Mutating a minibinder against HyaF

The target is hydrogenase-1 operon protein HyaF from Candidatus Kryptonia: MQPDLMNAVFLLSEIKHALVDLKNEGKKKVINLSNFPLSNDEARFIDEKLGRGNVKIIYEGTELTVWQETGISGVWWGEYRNSNGKVILRTIEITFYPELAMSQIEDIEEGIDKLDEILKDLKGV

The starting binder has 79 residues: QKITRTRRRIARKLKFLLEIAKQDADDDDEDAQELIEELEELIELAEETDDDSDEVNEYFKRELDILADEFYDVNQRNQ

The two are predicted to dock like this:
Amino acid sequence: MQPDLMNAVFLLSEIKHALVDLKNEGKKKVINLSNFPLSNDEARFIDEKLGRGNVKIIYEGTELTVWQETGISGVWWGEYRNSNGKVILRTIEITFYPELAMSQIEDIEEGIDKLDEILKDLKGV
Amino acid sequence: QKITRTRRRIARKLKFLLEIAKQDADDDDEDAQELIEELEELIELAEETDDDSDEVNEYFKRELDILADEFYDVNQRNQ
């Protein structure tokens, strides 16, 4: 192991352990890259080794969030911005799907009520 | 707890930032601990406030931006 890649190797090992936990227990993990001690060379190494997959998810709320699947299934790049477009957080997320992109049961319940209202209006006068 | 979809989405983003802040914070990092307290207080307020008017939700959006910027500042110091 080259000493100038030590933190990159630690990061890859952490990702592997998180993937094992995801596979065996369904446990998700978010790694905060913004405060992980990587040199520029280490960051390029990680980017090259993880690669890019075929799935990108974009949350277009008040603030923009982008998740990009890596070449390793279950491992995602995350980029979180504030409403002014400033990047406030970069992540590696070990998950089947990014948590913030998932519909919540309360929102689905409101969606059902909304469709009931639409259908009621179409059947009425 | 009957809050609007807009308010629920703000609270979810705050909870996500809170989870990461707690994951990363050292016990003796006073700025990180203050950020955690501010996030917890805003989440509680967002979930307890029944008023779902546009004005109130805009207040919470502005507060989210403020805490997101503080979150960024705390991350920069932690390197």

The target site has a hydrophobic patch (V30, Y80, I88, L89, L100), a polar rim (N32, N35, N82, S83) and an acidic stretch (E106, D107, E110). The binder meets it with helices 1 and 3. All structures and outcomes here are computed, with no measured affinity behind them. Each round mutates the parent, the best design so far, and mutations carry forward only if the round improves on it.

Problem. What does Q1N+L17F do?

Solution. The prediction is unchanged. Binder F17 rests against target I88 and L89, which leucine only grazed, but the added contact brings no evident benefit. Position 1 stays off the interface.

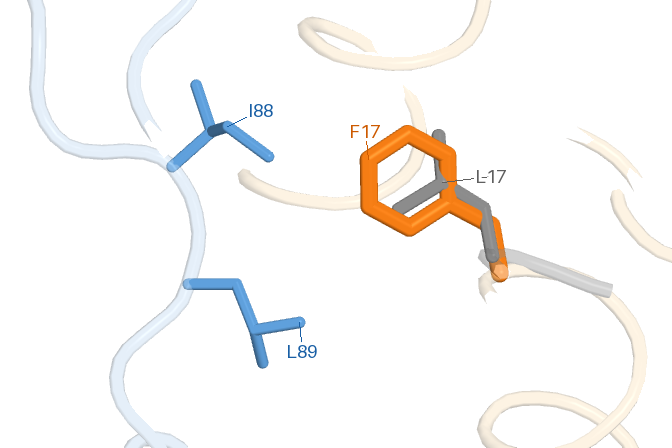
L17F beside target I88 and L89, with the old side chain gray, the new one orange and target residues blue. Here and below, any dashes link polar atoms that lie close in one sampled model; the text goes by what most predictions agree on, which may be fewer bonds.

Problem. How does I20V+A68M fare?

Solution. It is a predicted gain and becomes the parent. The smaller V20 keeps target N32 but gives up V30 and L89, while the longer M68 keeps target I88 and adds N82. Methionine's reach may explain the gain, though neither mutation is tested alone.

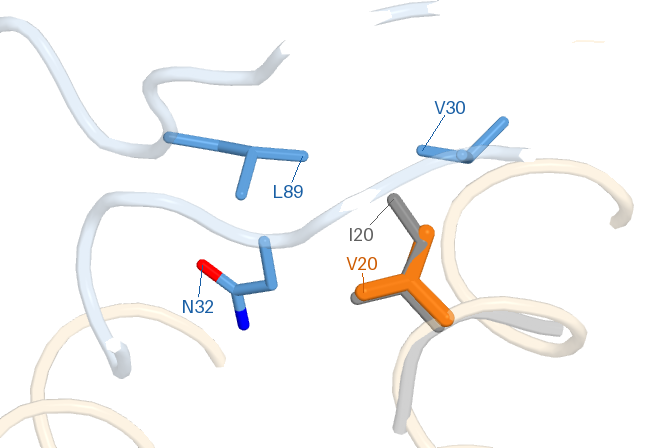
I20V with target V30, N32 and L89.

Problem. What follows from I3L+D69N+E70A+F71V?

Solution. It scores level with the parent. Binder N69 still hydrogen-bonds to target N82, suggesting the charge is dispensable. V71 loses phenylalanine's contact with target L89 and just brushes I88. Positions 3 and 70 make no lasting contact.

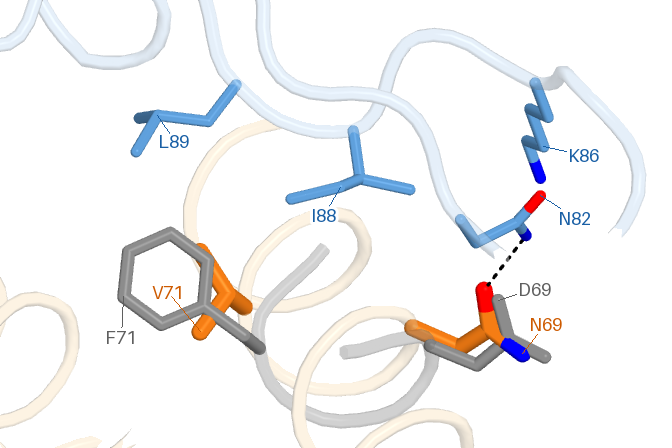
D69N+F71V with target N82, K86, I88 and L89.

Problem. Where does R9L+R12K+Q23V+N75T land?

Solution. It comes out behind in the prediction. L9 settles against target Y59, and K12 still bonds to the target backbone. However, valine cannot keep glutamine's hydrogen bond to the backbone of target V30, and T75 trades a bond to target N32 for one to N35. Either change could contribute.

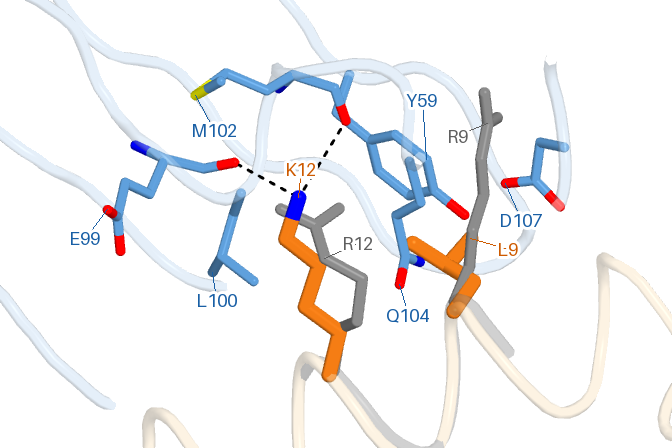
R9L+R12K with target Y59, E99, L100, M102 and Q104.

Problem. What about V20K+Q23W+D65E+F71L?

Solution. The predicted loss is large. In the parent these positions touch target N32, V30, S83 and L89, respectively. The mutant cannot be placed reliably on the target, so its contacts offer no explanation.

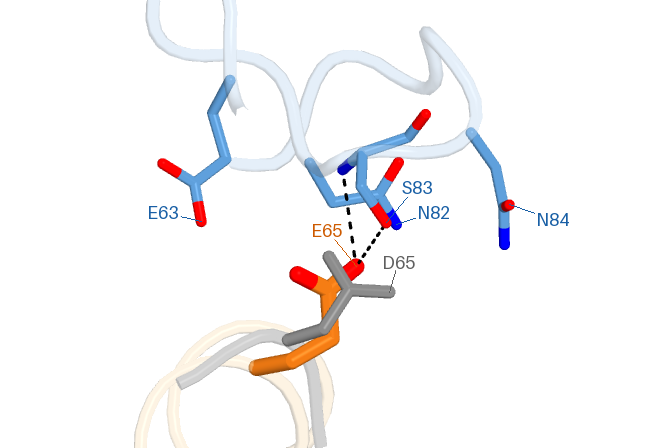
D65E with target E63, N82, S83 and N84.

Problem. How does R12N+Q23S+F71P+Y72Q compare?

Solution. It scores far below the parent. The binder shifts, and P71 and Q72 lose the aromatic rings' contacts with target K86, I88 and L89. The shorter N12 and S23 drop their bonds to the target backbone, though N12 bonds to target Q104. Proline may also distort helix 3.

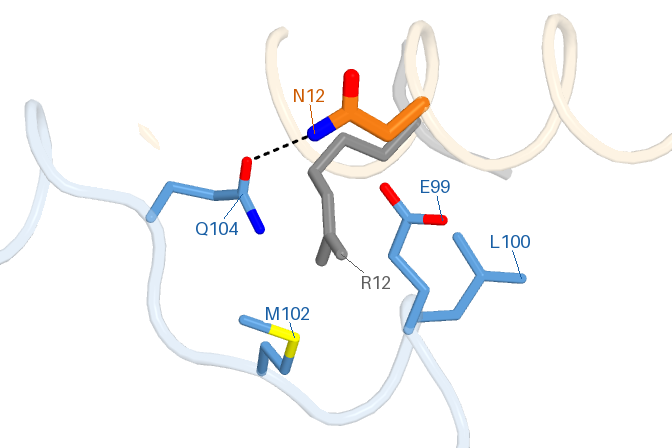
R12N with target E99, L100, M102 and Q104.

Problem. What is the effect of R8M+N75Q?

Solution. The prediction hardly moves. M8 loses arginine's salt bridges to target D107 and E110, but binder R9 and R12 now pair with D107, perhaps compensating. Q75 preserves the hydrogen bond to target N32.

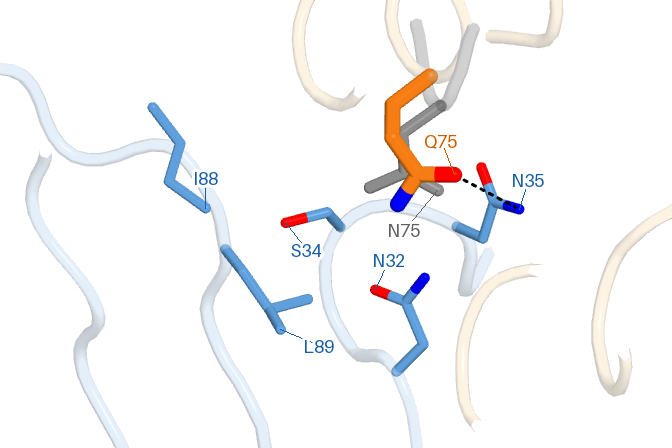
N75Q with target N32, S34 and N35.

Problem. And N75D+Q79R?

Solution. It ties with the parent in the prediction. D75 still bonds to target N32, and R79, like glutamine, bonds to the backbone of target S34. These uncharged partners seem to tolerate the new charges.

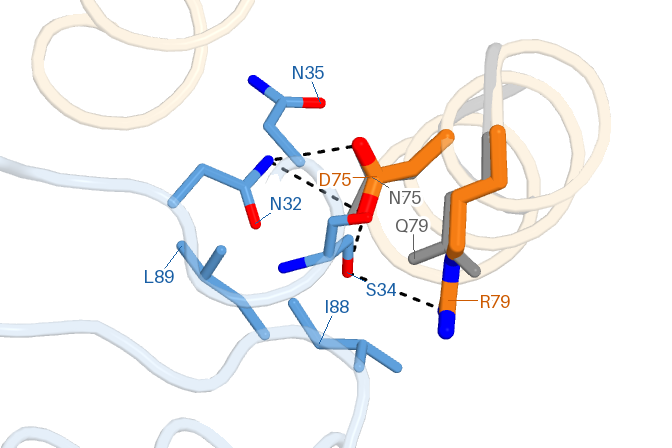
N75D+Q79R with target N32, S34 and N35.

Problem. What happens with R8T+R9I+F71Y+N78H?

Solution. It is much less likely to bind, by the model. T8 loses the target's acidic stretch, while positions 9 and 78 remain marginal. Y71 stays against target L89 and adds a hydrogen bond to N32. Since the round with R8M lost the same salt bridges harmlessly, removing both binder R8 and R9, or accommodating tyrosine's hydroxyl, may be the cost.

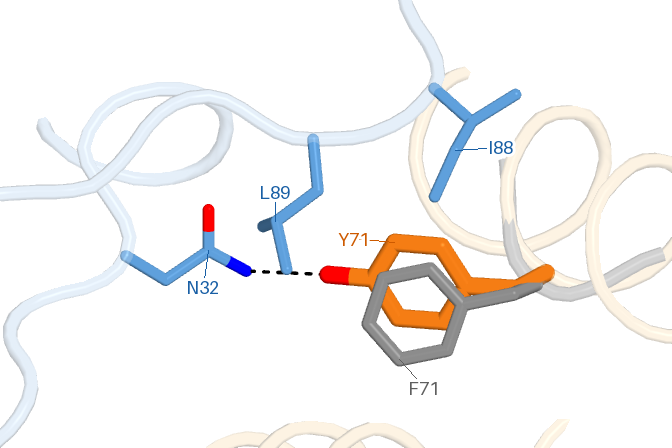
F71Y with target N32, I88 and L89.

Problem. How does R8E+Y72M turn out?

Solution. The pair is expected to hurt. E8 replaces arginine's salt bridges with a negative charge near target D107, a plausible source of repulsion. M72 retains tyrosine's contacts with target K86 and I88, although losing the ring may matter too.

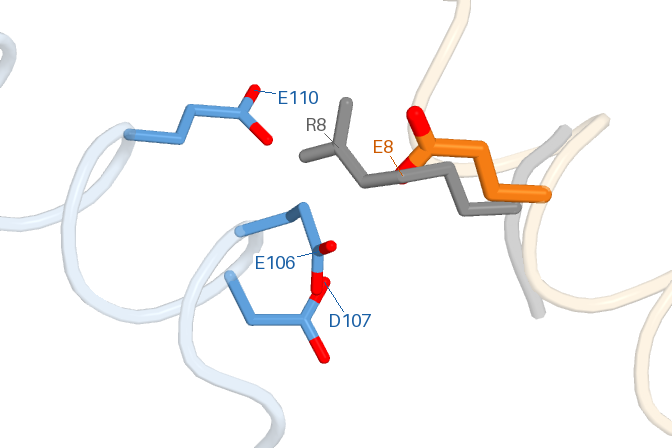
R8E with target E106, D107 and E110.

Problem. What does D24N+F71W bring?

Solution. It brings a large predicted loss. N24 loses aspartate's hydrogen bond to target N32. W71 touches target I88 as well as L89, so more contact is not enough. The lost bond or tryptophan's bulk could be responsible.

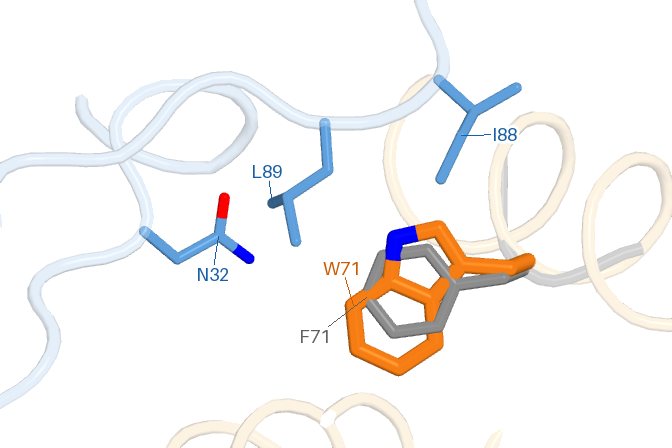
F71W with target N32, I88 and L89.

Problem. Where does R8H+K13V stand?

Solution. It is about as likely to bind as the parent, by the model. H8 keeps only target E106, and V13 still touches target E63 but loses lysine's salt bridge there and its bond to T65. Binder R9 takes over the bridge to E63, which may cushion the change.

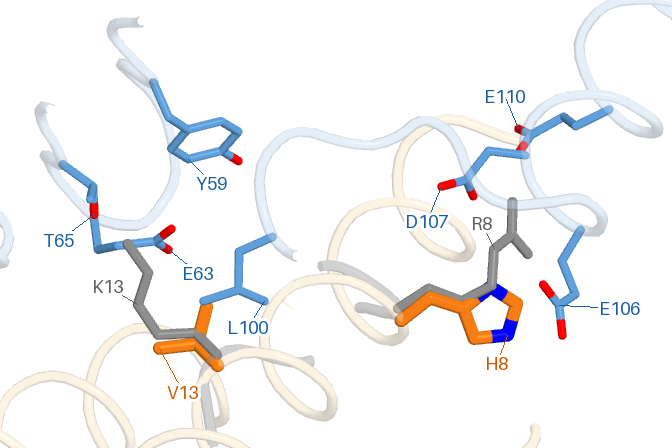
R8H+K13V with target E63, T65, E106, D107 and E110.

Problem. What comes of D69Y+Y72I?

Solution. It scores below the parent. The hydrogen bond from position 69 moves from target N82 to N84, and binder K13 loses its bond to target T65. I72 still meets target K86 and I88, though perhaps less snugly than a broad ring.

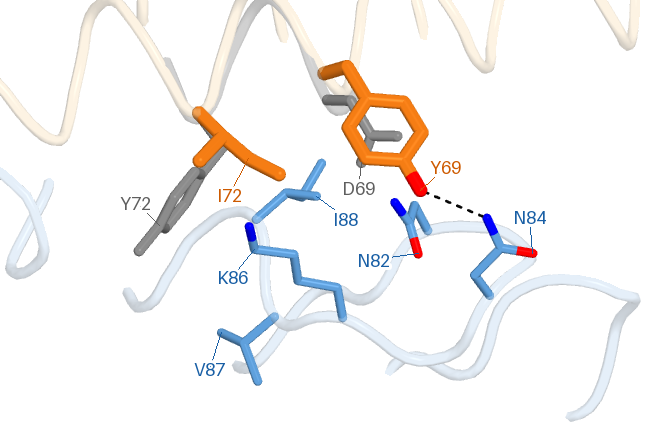
D69Y+Y72I with target N82, N84, K86 and I88.

Problem. How does Q1N+R5K+L17F+L42T do?

Solution. It comes out ahead in the prediction and becomes the parent. Where leucine made only glancing contact, F17 lies against target Y80, I88 and L89. K5 stays on target D107 without arginine's close approach to the like charge of target K114. N1 and T42 are off the interface. Q1N+L17F was neutral earlier, so the gain may depend on the other mutations here or on the inherited V20 and M68.

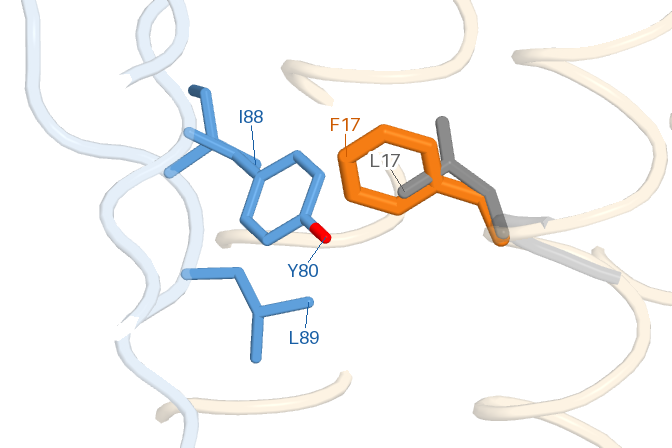
L17F with target Y80, I88 and L89.

Problem. What does K5N+Q79T change?

Solution. It makes no clear predicted difference. N5 leaves target D107 and skims Y59 and T62, while T79 lets go of target S34 and N35. These contacts near the binder's ends appear expendable.

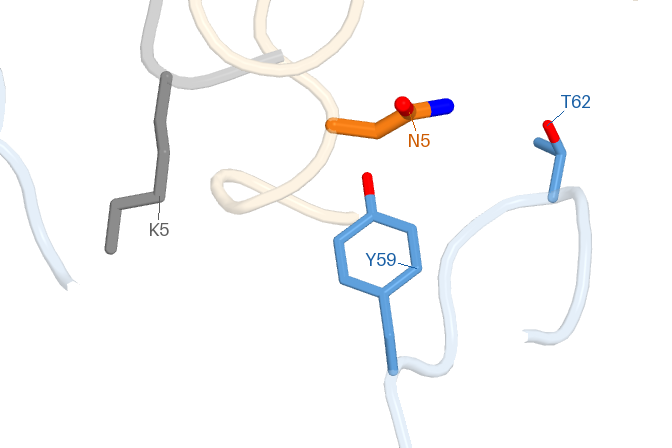
K5N with target Y59 and T62, the old binder laid onto the new pose.

Problem. What should we expect from F17A+F71E?

Solution. It falls far behind in the prediction. Both rings lay on target L89, with F17 also covering Y80 and I88, and neither replacement holds a contact. Alanine is probably too short, and glutamate too polar, for this hydrophobic surface.

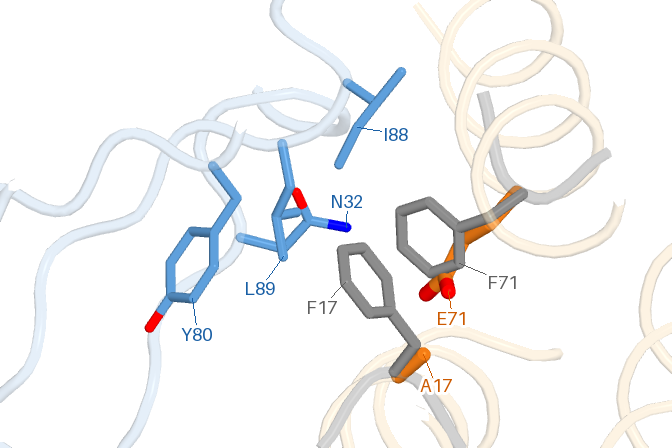
F17A+F71E with target Y80, I88 and L89.

Problem. How about R12Q+T42V+E44Q+D69N?

Solution. The predicted result is a draw. Q12 stays against target L100 and Q104, exchanging a bond to the M102 backbone for one to Q104. N69 again holds target N82, and positions 42 and 44 make no lasting contact.

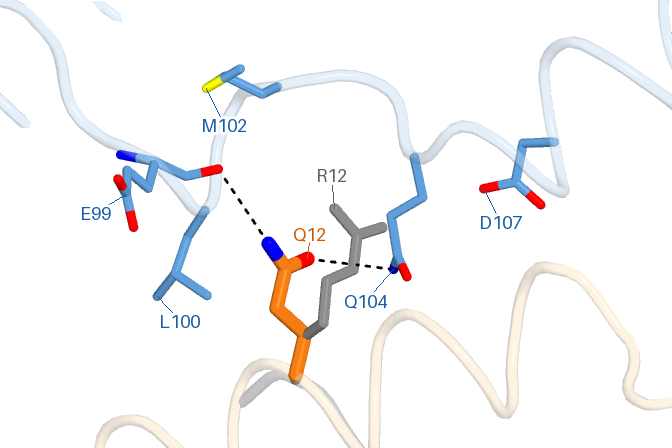
R12Q with target L100, M102 and Q104.

Problem. What does T6V+A46I do?

Solution. It scores about the same as the parent. Neither position engages the target before or after, and binder R9 slips off target Y59 at no evident cost.

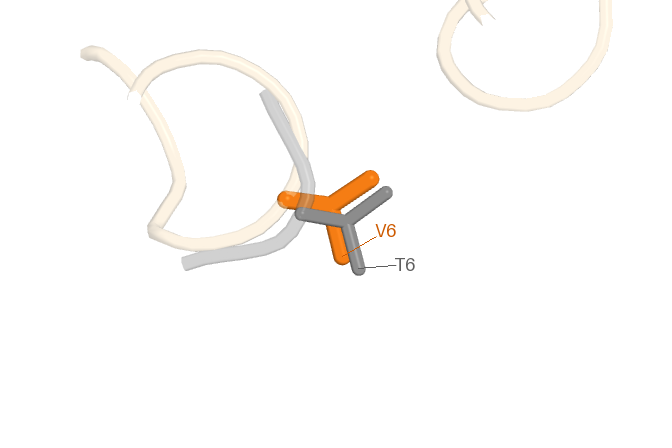
T6V, with no target residue close enough to draw.

The best design is therefore Q1N+R5K+L17F+I20V+L42T+A68M, which scores above the start and has a confidently predicted interface: NKITKTRRRIARKLKFFLEVAKQDADDDDEDAQELIEELEETIELAEETDDDSDEVNEYFKRELDILMDEFYDVNQRNQ

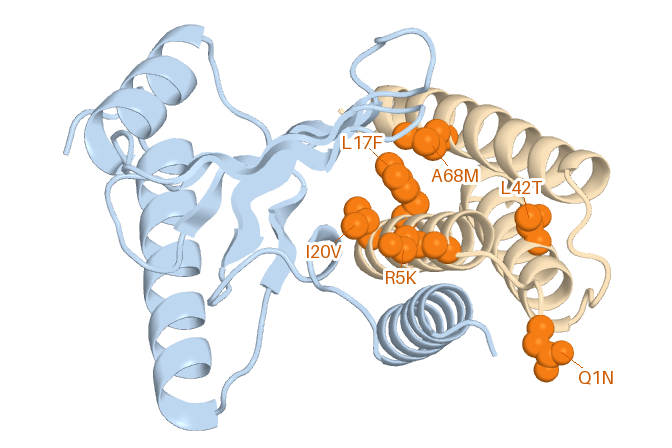
The final complex, with the target pale blue, the binder pale orange and side chains that differ from the start as orange spheres.

What does this target want? Every round combines mutations, so the lessons are inferences. The predictions favor hydrophobic cover over target Y80, I88 and L89, supplied by binder F16 (never varied), F17, M68, F71 and Y72. Position 71 tolerates valine, whereas leucine, proline, tyrosine, tryptophan and glutamate each appear in a large predicted loss. Every round replacing Y72 also falls behind.

Around that patch, the predictions favor a small V20 and hydrogen-bonding side chains on the binder: Q23, D24, D65, and aspartate or asparagine at 69. Position 12 accepts arginine or glutamine, both long and polar. Helix 1 seems best with some positive charge facing the target's acidic residues, though individual salt bridges can be traded. The changes to avoid are an acid at binder position 8, stripping the rings from 17 and 71 together, and giving up the hydrogen bonds made by 23 and 24.